User: What surface does this minibinder cover on its target, a DUF721 domain-containing protein from Flavobacteriales?

Target: MYRKKYEKRTSNQQSLSELIDFIFKQAGKEELMLEVKAEIAWRKLMGTFLEQWTDKMEVKKGVIYLKINSPAMRNEIIYAKSKIIENINEELDKDYIYDLKIY

Starting binder: DDVELDPEQEEAADALFDHLRSKVIAYAKQSSEEKYLFVKRLFREDPDRVRSMRRKVRRFVKKYPVEGSLDDALSQFLGWLKQ

Structure prediction before any mutation:
């Protein structure tokens, strides 16, 4: 069966930019985008300090999940939990994070 | 539902999709950290969107031959997608 080559073309760089922007426009209210923004906020405010003790950090549905490999640091994070959440939400300019859990 | 592809079309669709995924991630990385992290998580954690995008690639490959480089094929696919 003969198939004619598709002849209309576009710049890959421009079309990829438009596709990514379209996806972000659609994702502005999505939970996934809020989770990404909270992850960035965490790394900006806490990540460099905590990197050596953090095995895993993940944001899911308004909760920050941490696996911390130091009992002393785990206790410090638990003690500061409310302040950490407040600081992350200030960075987000939204009361999105409501809990922090250490496993 | 999804189109049926012969083995040559299946190979072309898989190659084109992998190329698209790689380019979207690379370009998002150069754009911003927010876009980069979102795109990486989308391909890992949003199977409905990934399946939808893969289905569009498969429909394109069903209708049109994939010829030349993968960059050429991507350009053609993105042009098709915009209409």
């Amino acid at each position: 069966m003969y198939r004619k080559k598709y002849e209309k073309r576009t710049s890959n760089q421009q079309s990829l930019s438009e596709l990514i922007d379209f996806i972000f426009k659609q994702a502005g209210k999505e939970e996934l985008m809020l989770e990404v923004k909270a992850e960035i906020a965490w790394r900006k405010l806490m990540g460099t300090f905590l990197e050596q003790w953090t095995d895993k950090m993940e944001v899911k549905k308004g909760v920050i999940y941490l696996k911390i490999n130091s009992p002393a640091m785990r206790n410090e994070i638990i003690y500061a939990k409310s302040k950490i959440i407040e600081n992350i939400n200030e960075e987000l300019d939204k009361d999105y994070i409501y809990d922090l859990k250490i496993y | 539902d999804d189109v049926e592809l012969d083995p040559e079309q299946e190979e072309a669709a898989d190659a084109l999709f992998d190329h698209l995924r790689s380019k979207v991630i690379a370009y998002a990385k150069q754009s911003s950290e927010e876009k980069y992290l979102f795109v990486k998580r989308l391909f890992r954690e949003d199977p409905d969107r990934v399946r939808s995008m893969r289905r569009k690639v498969r429909r394109f490959v069903k209708k049109y031959p994939v010829e030349g480089s993968l960059d050429d094929a991507l350009s053609q696919f993105l042009g098709w997608l915009k209409q």

Expert: It covers a mostly helical surface where leucine, isoleucine and phenylalanine side chains lie among charged ones, along with part of the target's N-terminal stretch. All structures and outcomes here are computed predictions, so real binding may differ.

User: Taking the starting binder as the parent sequence, the one to beat, what does Lys35Trp do?

Expert: Lys35, in binder helix 2, lies against target Ile20 and Phe24 and forms a salt bridge with Asp21. The design is inferior by the score. It cannot be placed reliably on the target, perhaps because tryptophan adds bulk and cannot pair with the acid.

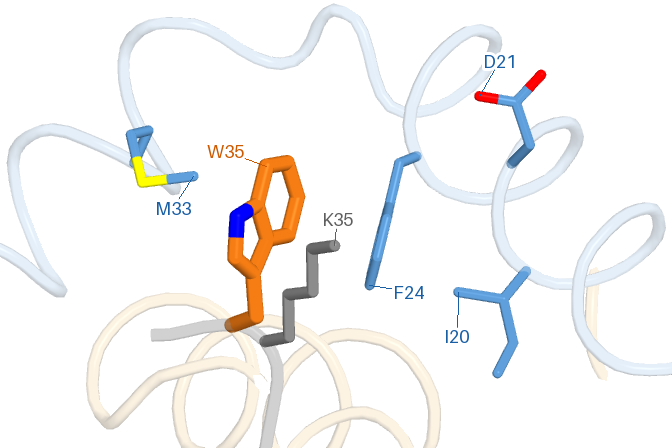
Lys35Trp is shown with the old side chain gray, the new one orange, and target Ile20, Asp21 and Phe24 blue. These views use one predicted model apiece and draw its polar contacts as dashes; the discussion ignores those that don't recur across predictions.

User: What about Lys35Glu + Leu78Ala?

Expert: Alongside that lysine, this changes Leu78 in helix 4, which rests on target Ser15 and Leu16. By the score, the pair is inferior, and its position is uncertain. Repulsion from target Asp21 and lost leucine packing could both contribute.

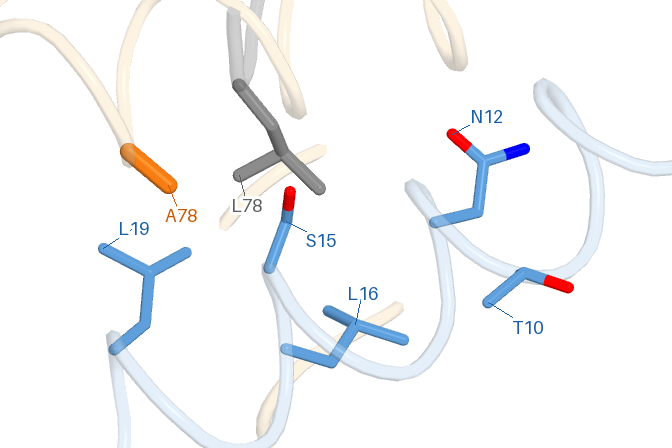
Leu78Ala is shown with target Asn12, Ser15, Leu16 and Leu19.

User: And Lys35Trp + Asp72Tyr?

Expert: Both old residues form salt bridges, Lys35 to target Asp21 and Asp72, in helix 4, to target Arg9. The result is inferior, with no dependable arrangement. Lys35Trp does that alone, so the tyrosine's effect is unclear.

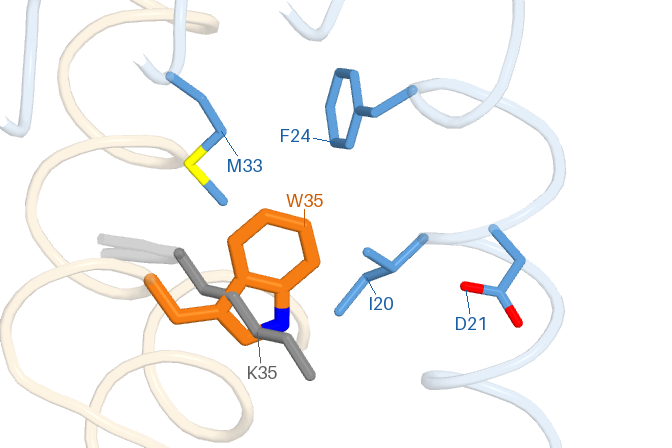
Lys35Trp appears beside target Ile20, Asp21, Phe24 and Met33.

User: How does Glu33Met + Lys35Ala fare?

Expert: Glu33 in helix 2 touches target Ile40, while Lys35 pairs with target Asp21. This design scores as inferior and has no clear placement. Losing the salt bridge may matter, though the methionine's share is unknown.

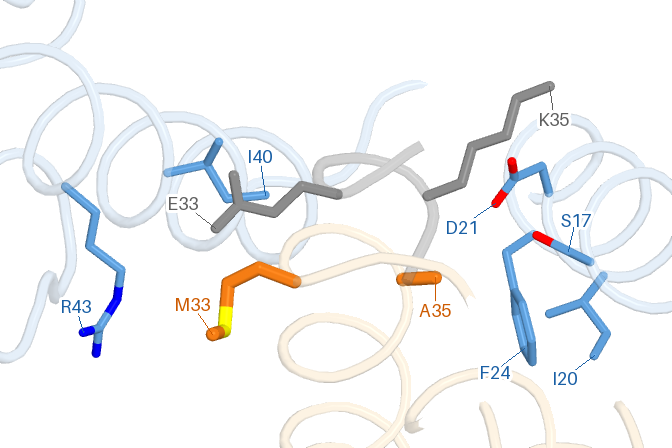
Glu33Met + Lys35Ala is shown with target Asp21, Phe24, Ile40 and Arg43.

User: What happens with Leu78Gln?

Expert: The leucine sits against target Ser15 and Leu16. Glutamine is inferior by the score and leaves the complex uncertain. A polar amide is probably a poor partner for the target's nonpolar Leu16.

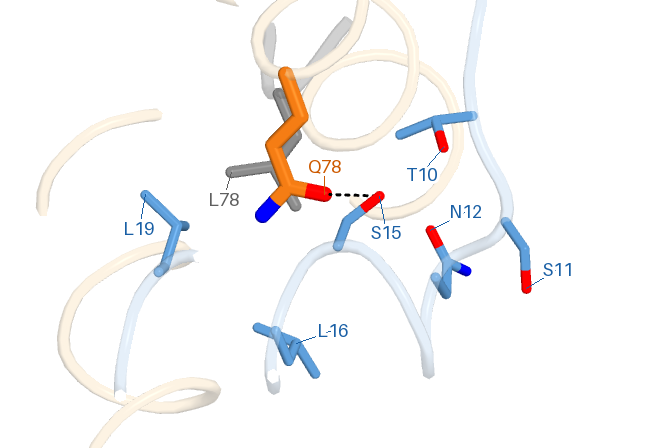
Leu78Gln appears with target Asn12, Ser15, Leu16 and Leu19.

User: And Lys35Ala alone?

Expert: This trims the side chain that reaches target Ile20, Asp21 and Phe24. The design is inferior, without a trustworthy docking position. Since a small replacement and a large one both lose, the likely cause is the missing lysine, with its charge and flexible stem.

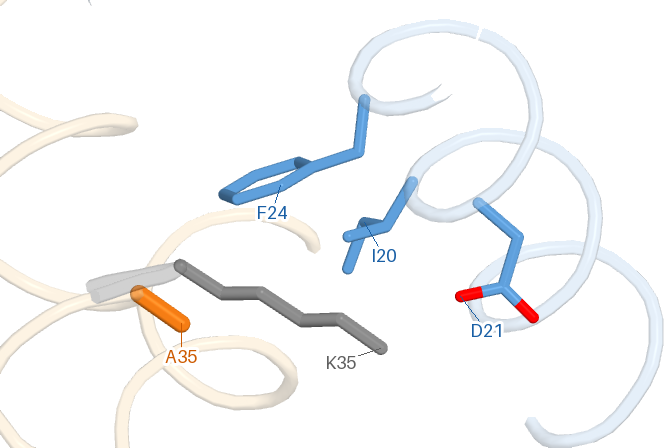
Lys35Ala is laid onto the earlier design's pose beside target Ile20, Asp21 and Phe24.

User: What about Lys35Ala + Gly79Arg?

Expert: Lys35 pairs with target Asp21, and Gly79 in helix 4 only grazes target Tyr6, Lys8 and Thr10. The combination is inferior by the score, and its placement is unresolved. A positive charge added here apparently cannot stand in for the lysine.

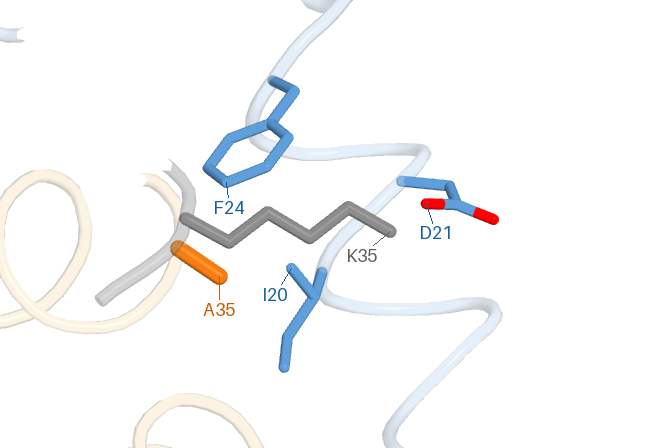
Lys35Ala is shown near target Ile20, Asp21 and Phe24.

User: What does Val24Met do?

Expert: Val24, in helix 1, contacts target Ile20. Methionine is far superior by the score, and this design becomes the parent sequence. Met24 reaches target Leu19 as well as Ile20, although binder Glu34 loses contact with target Met33. The longer, flexible side chain probably covers this hydrophobic patch more fully.

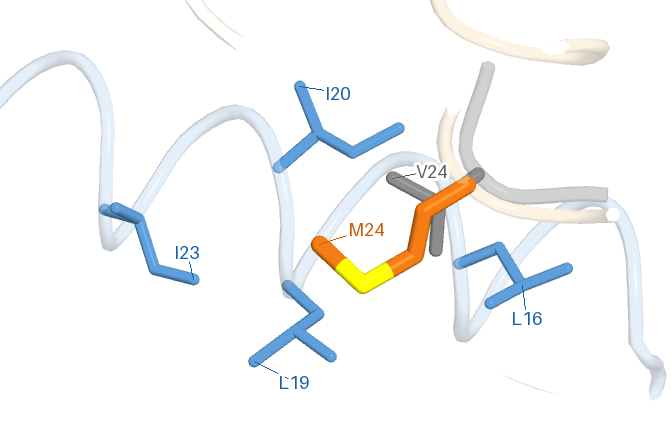
Val24Met appears among target Leu16, Leu19, Ile20 and Ile23.

User: And Phe38Tyr?

Expert: Phe38 in helix 2 nestles among target Ile23, Phe24, Ala27, Leu32 and Met33. The design is far inferior to the parent sequence. Tyrosine keeps the other contacts but loses Phe24 and Ala27. Its hydroxyl is probably costly to bury in such a nonpolar pocket.

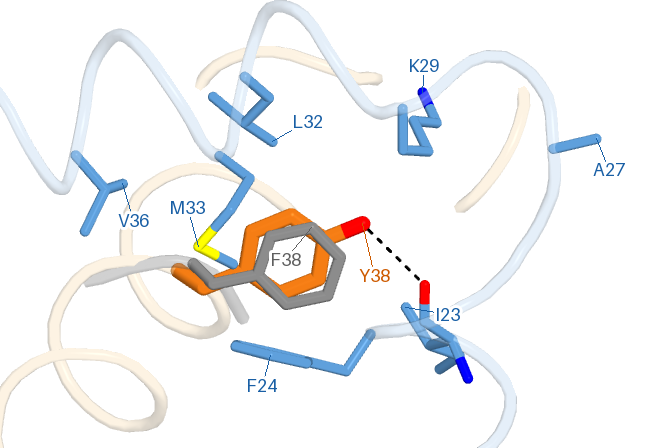
Phe38Tyr is shown with target Ile23, Phe24, Ala27, Leu32 and Met33.

User: How does Lys82Thr compare?

Expert: Lys82, in helix 4, forms a salt bridge with target Glu18. By the score, threonine is far inferior. It makes no lasting target contact, presumably being too short to reach and lacking the complementary charge.

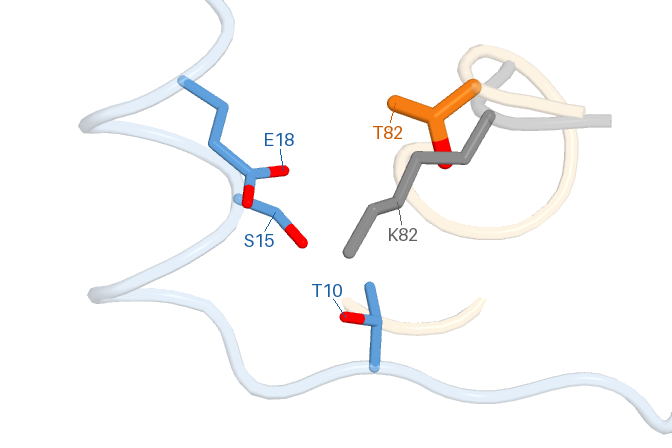
Lys82Thr appears with target Thr10, Ser15 and Glu18.

User: What about Lys35Leu + Lys82Arg?

Expert: Lys35 meets target Asp21 and Phe24, and Lys82 pairs with target Glu18. This design is far inferior, with no reliable fit. Leucine offers packing without charge, consistent with the other losses at position 35, but the arginine may also contribute.

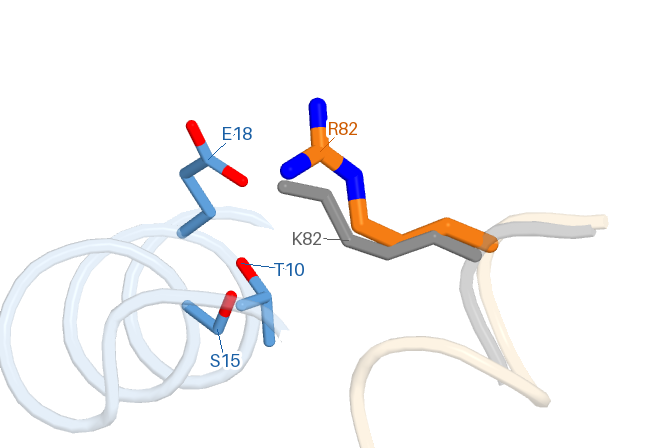
Lys82Arg is laid onto the earlier design's pose near target Thr10, Ser15 and Glu18.

User: And Lys62Asp?

Expert: Lys62 in helix 3 has a backbone hydrogen bond with target Arg3. The score is about level, so the parent sequence stays. Aspartate keeps that bond, which may explain why reversing the side chain's charge matters little.

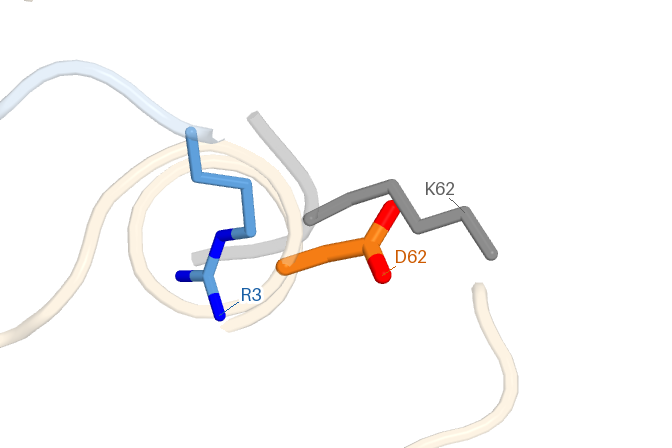
Lys62Asp is shown beside target Arg3.

User: What does Asp72Val do?

Expert: Asp72 pairs with target Arg9. The design is essentially tied with the parent sequence and is not kept. Valine has no persistent target contact, and binder Leu74 parts from target Asn12. The salt bridge seems to contribute little.

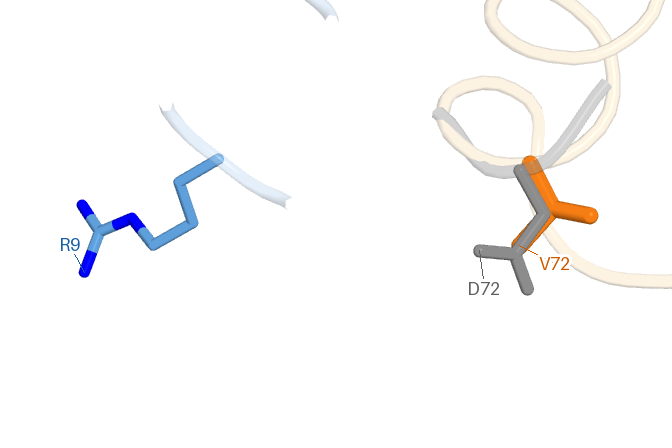
Asp72Val appears beside target Arg9.

User: How about Tyr27Thr?

Expert: Tyr27, in helix 1, leans on target Gln13 and Ile20. Threonine is superior by the score and joins Met24 in the parent sequence. It touches target Leu16, Ser17 and Ile20, while binder Gln30 gains a hydrogen bond to target Gln13. The smaller side chain may let the helices settle together more comfortably.

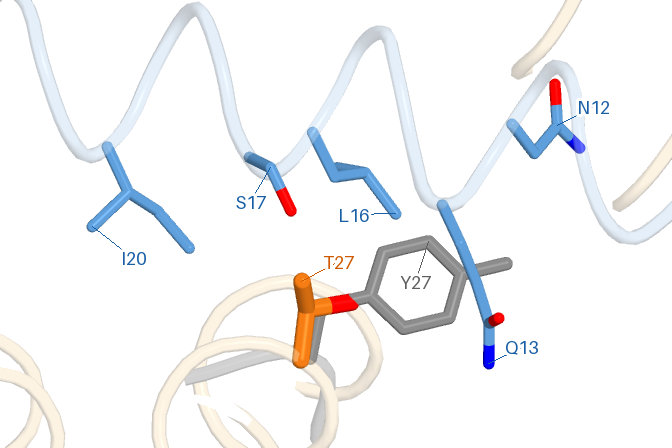
Tyr27Thr is shown with target Gln13, Leu16, Ser17 and Ile20.

User: And Glu45Asp + Asp71Glu?

Expert: Glu45 in helix 2 pairs with target Lys60 but lies near the target acids Glu35 and Glu58. Asp71 in helix 4 has a backbone hydrogen bond with target Asn12. The design is superior by the score, and both replacements enter the parent sequence.

Asp45 loses the Lys60 bridge and clears Glu35, while remaining near Glu58. Glu71 adds packing and further hydrogen bonding with Asn12. Binder Arg44 now pairs with target Glu58 and binder Arg41 reaches target Val36, though binder Lys35 leaves target Ile20. Reduced repulsion and longer reach could each help, but neither replacement can be credited alone.

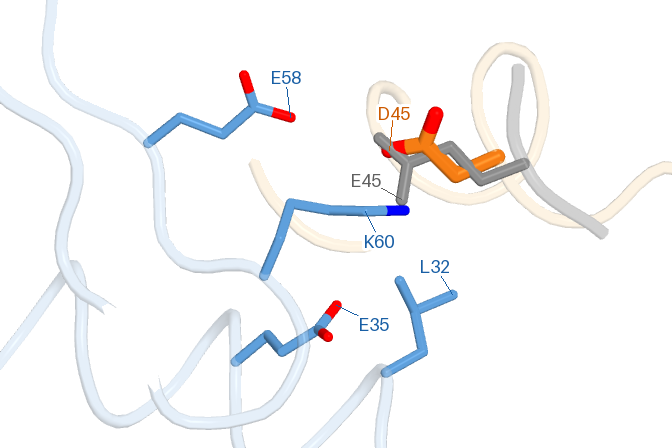
Glu45Asp appears with target Leu32, Glu35, Glu58 and Lys60.

User: What happens with Arg41Trp?

Expert: Arg41 in helix 2 lies along target Leu32, Glu35 and Val36. It forms a salt bridge with Glu35 and a hydrogen bond to the target's Val59 backbone, despite the like charge of target Lys60 nearby. Tryptophan proves far inferior. It retains only Val36, and binder Glu34, Lys35 and Leu37 lose contacts with target Lys37, Phe24 and Ile40, respectively. A rigid ring probably cannot reproduce arginine's long stem and charged tip.

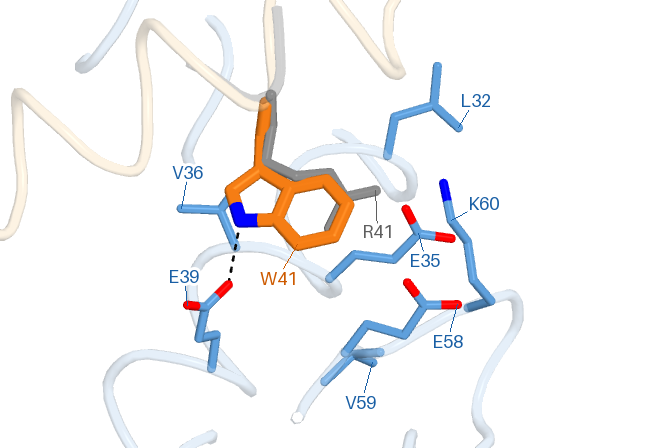
Arg41Trp is shown with target Leu32, Glu35, Val36 and Val59.

User: What about Ser75Tyr?

Expert: In the parent sequence, Ser75 of helix 4 just brushes target Asn12. The score hardly moves, and serine stays. Tyrosine contacts target Lys8, Ser11 and Asn12, and binder Asp72 gains a salt bridge to target Lys8. These added contacts do not explain the level result.

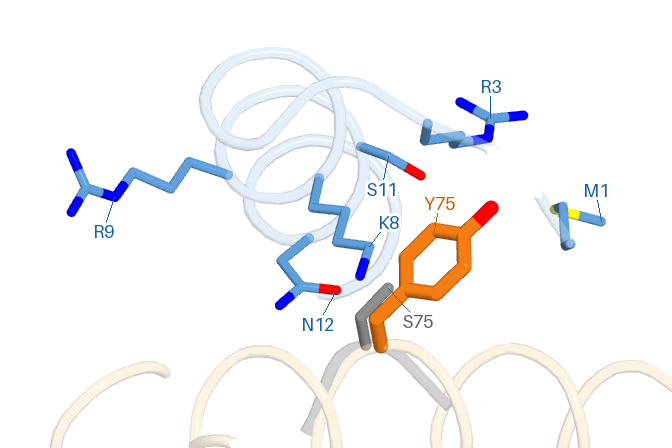
Ser75Tyr appears with target Lys8, Ser11 and Asn12.

User: And Leu81Gly?

Expert: Leu81 in helix 4 has only glancing contact with target Leu19. The design is comparable by the score and is not carried forward. Glycine makes no steady contact, but there was probably little packing to lose.

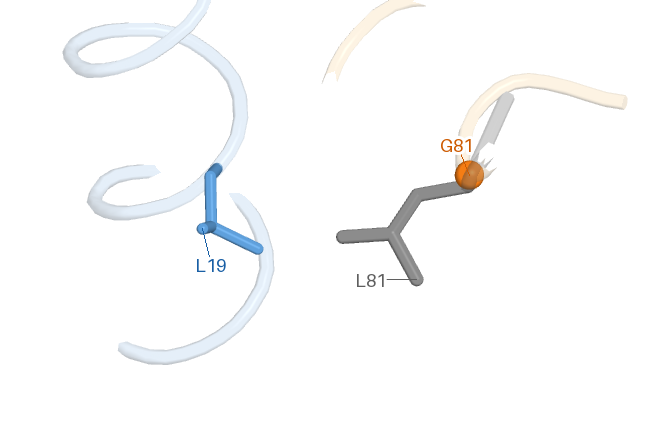
Leu81Gly is shown beside target Leu19.

User: How does Arg49Asn fare?

Expert: Arg49, in helix 3, forms a salt bridge with target Glu30. Asparagine is far inferior by the score. It merely skims target Ile23 and Lys29, and helix 2 contacts shift. Binder Glu34 loses its bridge to target Lys37, binder Leu37 trades target Arg43 for Val36, binder Phe38 trades target Ala27 for Lys29, and binder Leu42 gains target Ile23. The arginine's bridge may help hold that whole face in position.

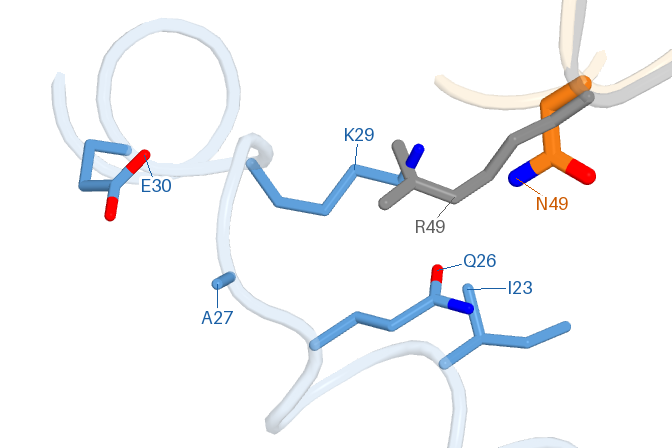
Arg49Asn appears with target Ile23, Lys29 and Glu30.

User: Which design is best overall?

Expert: The one carrying Val24Met + Tyr27Thr + Glu45Asp + Asp71Glu. It is far superior to the start by the score, and its interface is confidently predicted.

Its sequence is: DDVELDPEQEEAADALFDHLRSKMIATAKQSSEEKYLFVKRLFRDDPDRVRSMRRKVRRFVKKYPVEGSLEDALSQFLGWLKQ

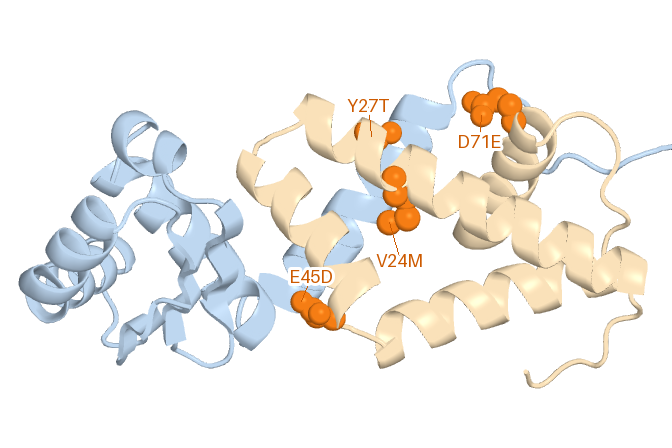
The final complex is shown with the target pale blue, the binder pale orange, and side chains that differ from the start as orange spheres.

User: What does this target want from a binder?

Expert: The predictions favor well-fitted nonpolar packing: methionine at binder position 24 against target Leu19 and Ile20, phenylalanine at 38 in the pocket around target Phe24 and Leu32, and leucine at 78 against target Leu16. At 27, compact threonine is preferred to tyrosine.

Around that packing, they favor long, positive side chains facing the target's acids: binder Lys35 to Asp21, Arg41 to Glu35, Arg49 to Glu30 and Lys82 to Glu18. Binder Asp45, near target Glu58, and binder Glu71, on target Asn12, are supported only as a pair.

For predicted binding, avoid removing those positive charges or adding polar groups at 38 and 78. Binder positions 62, 72, 75 and 81 tolerate the single replacements tried, without gain, so a contact made or lost matters only in certain places.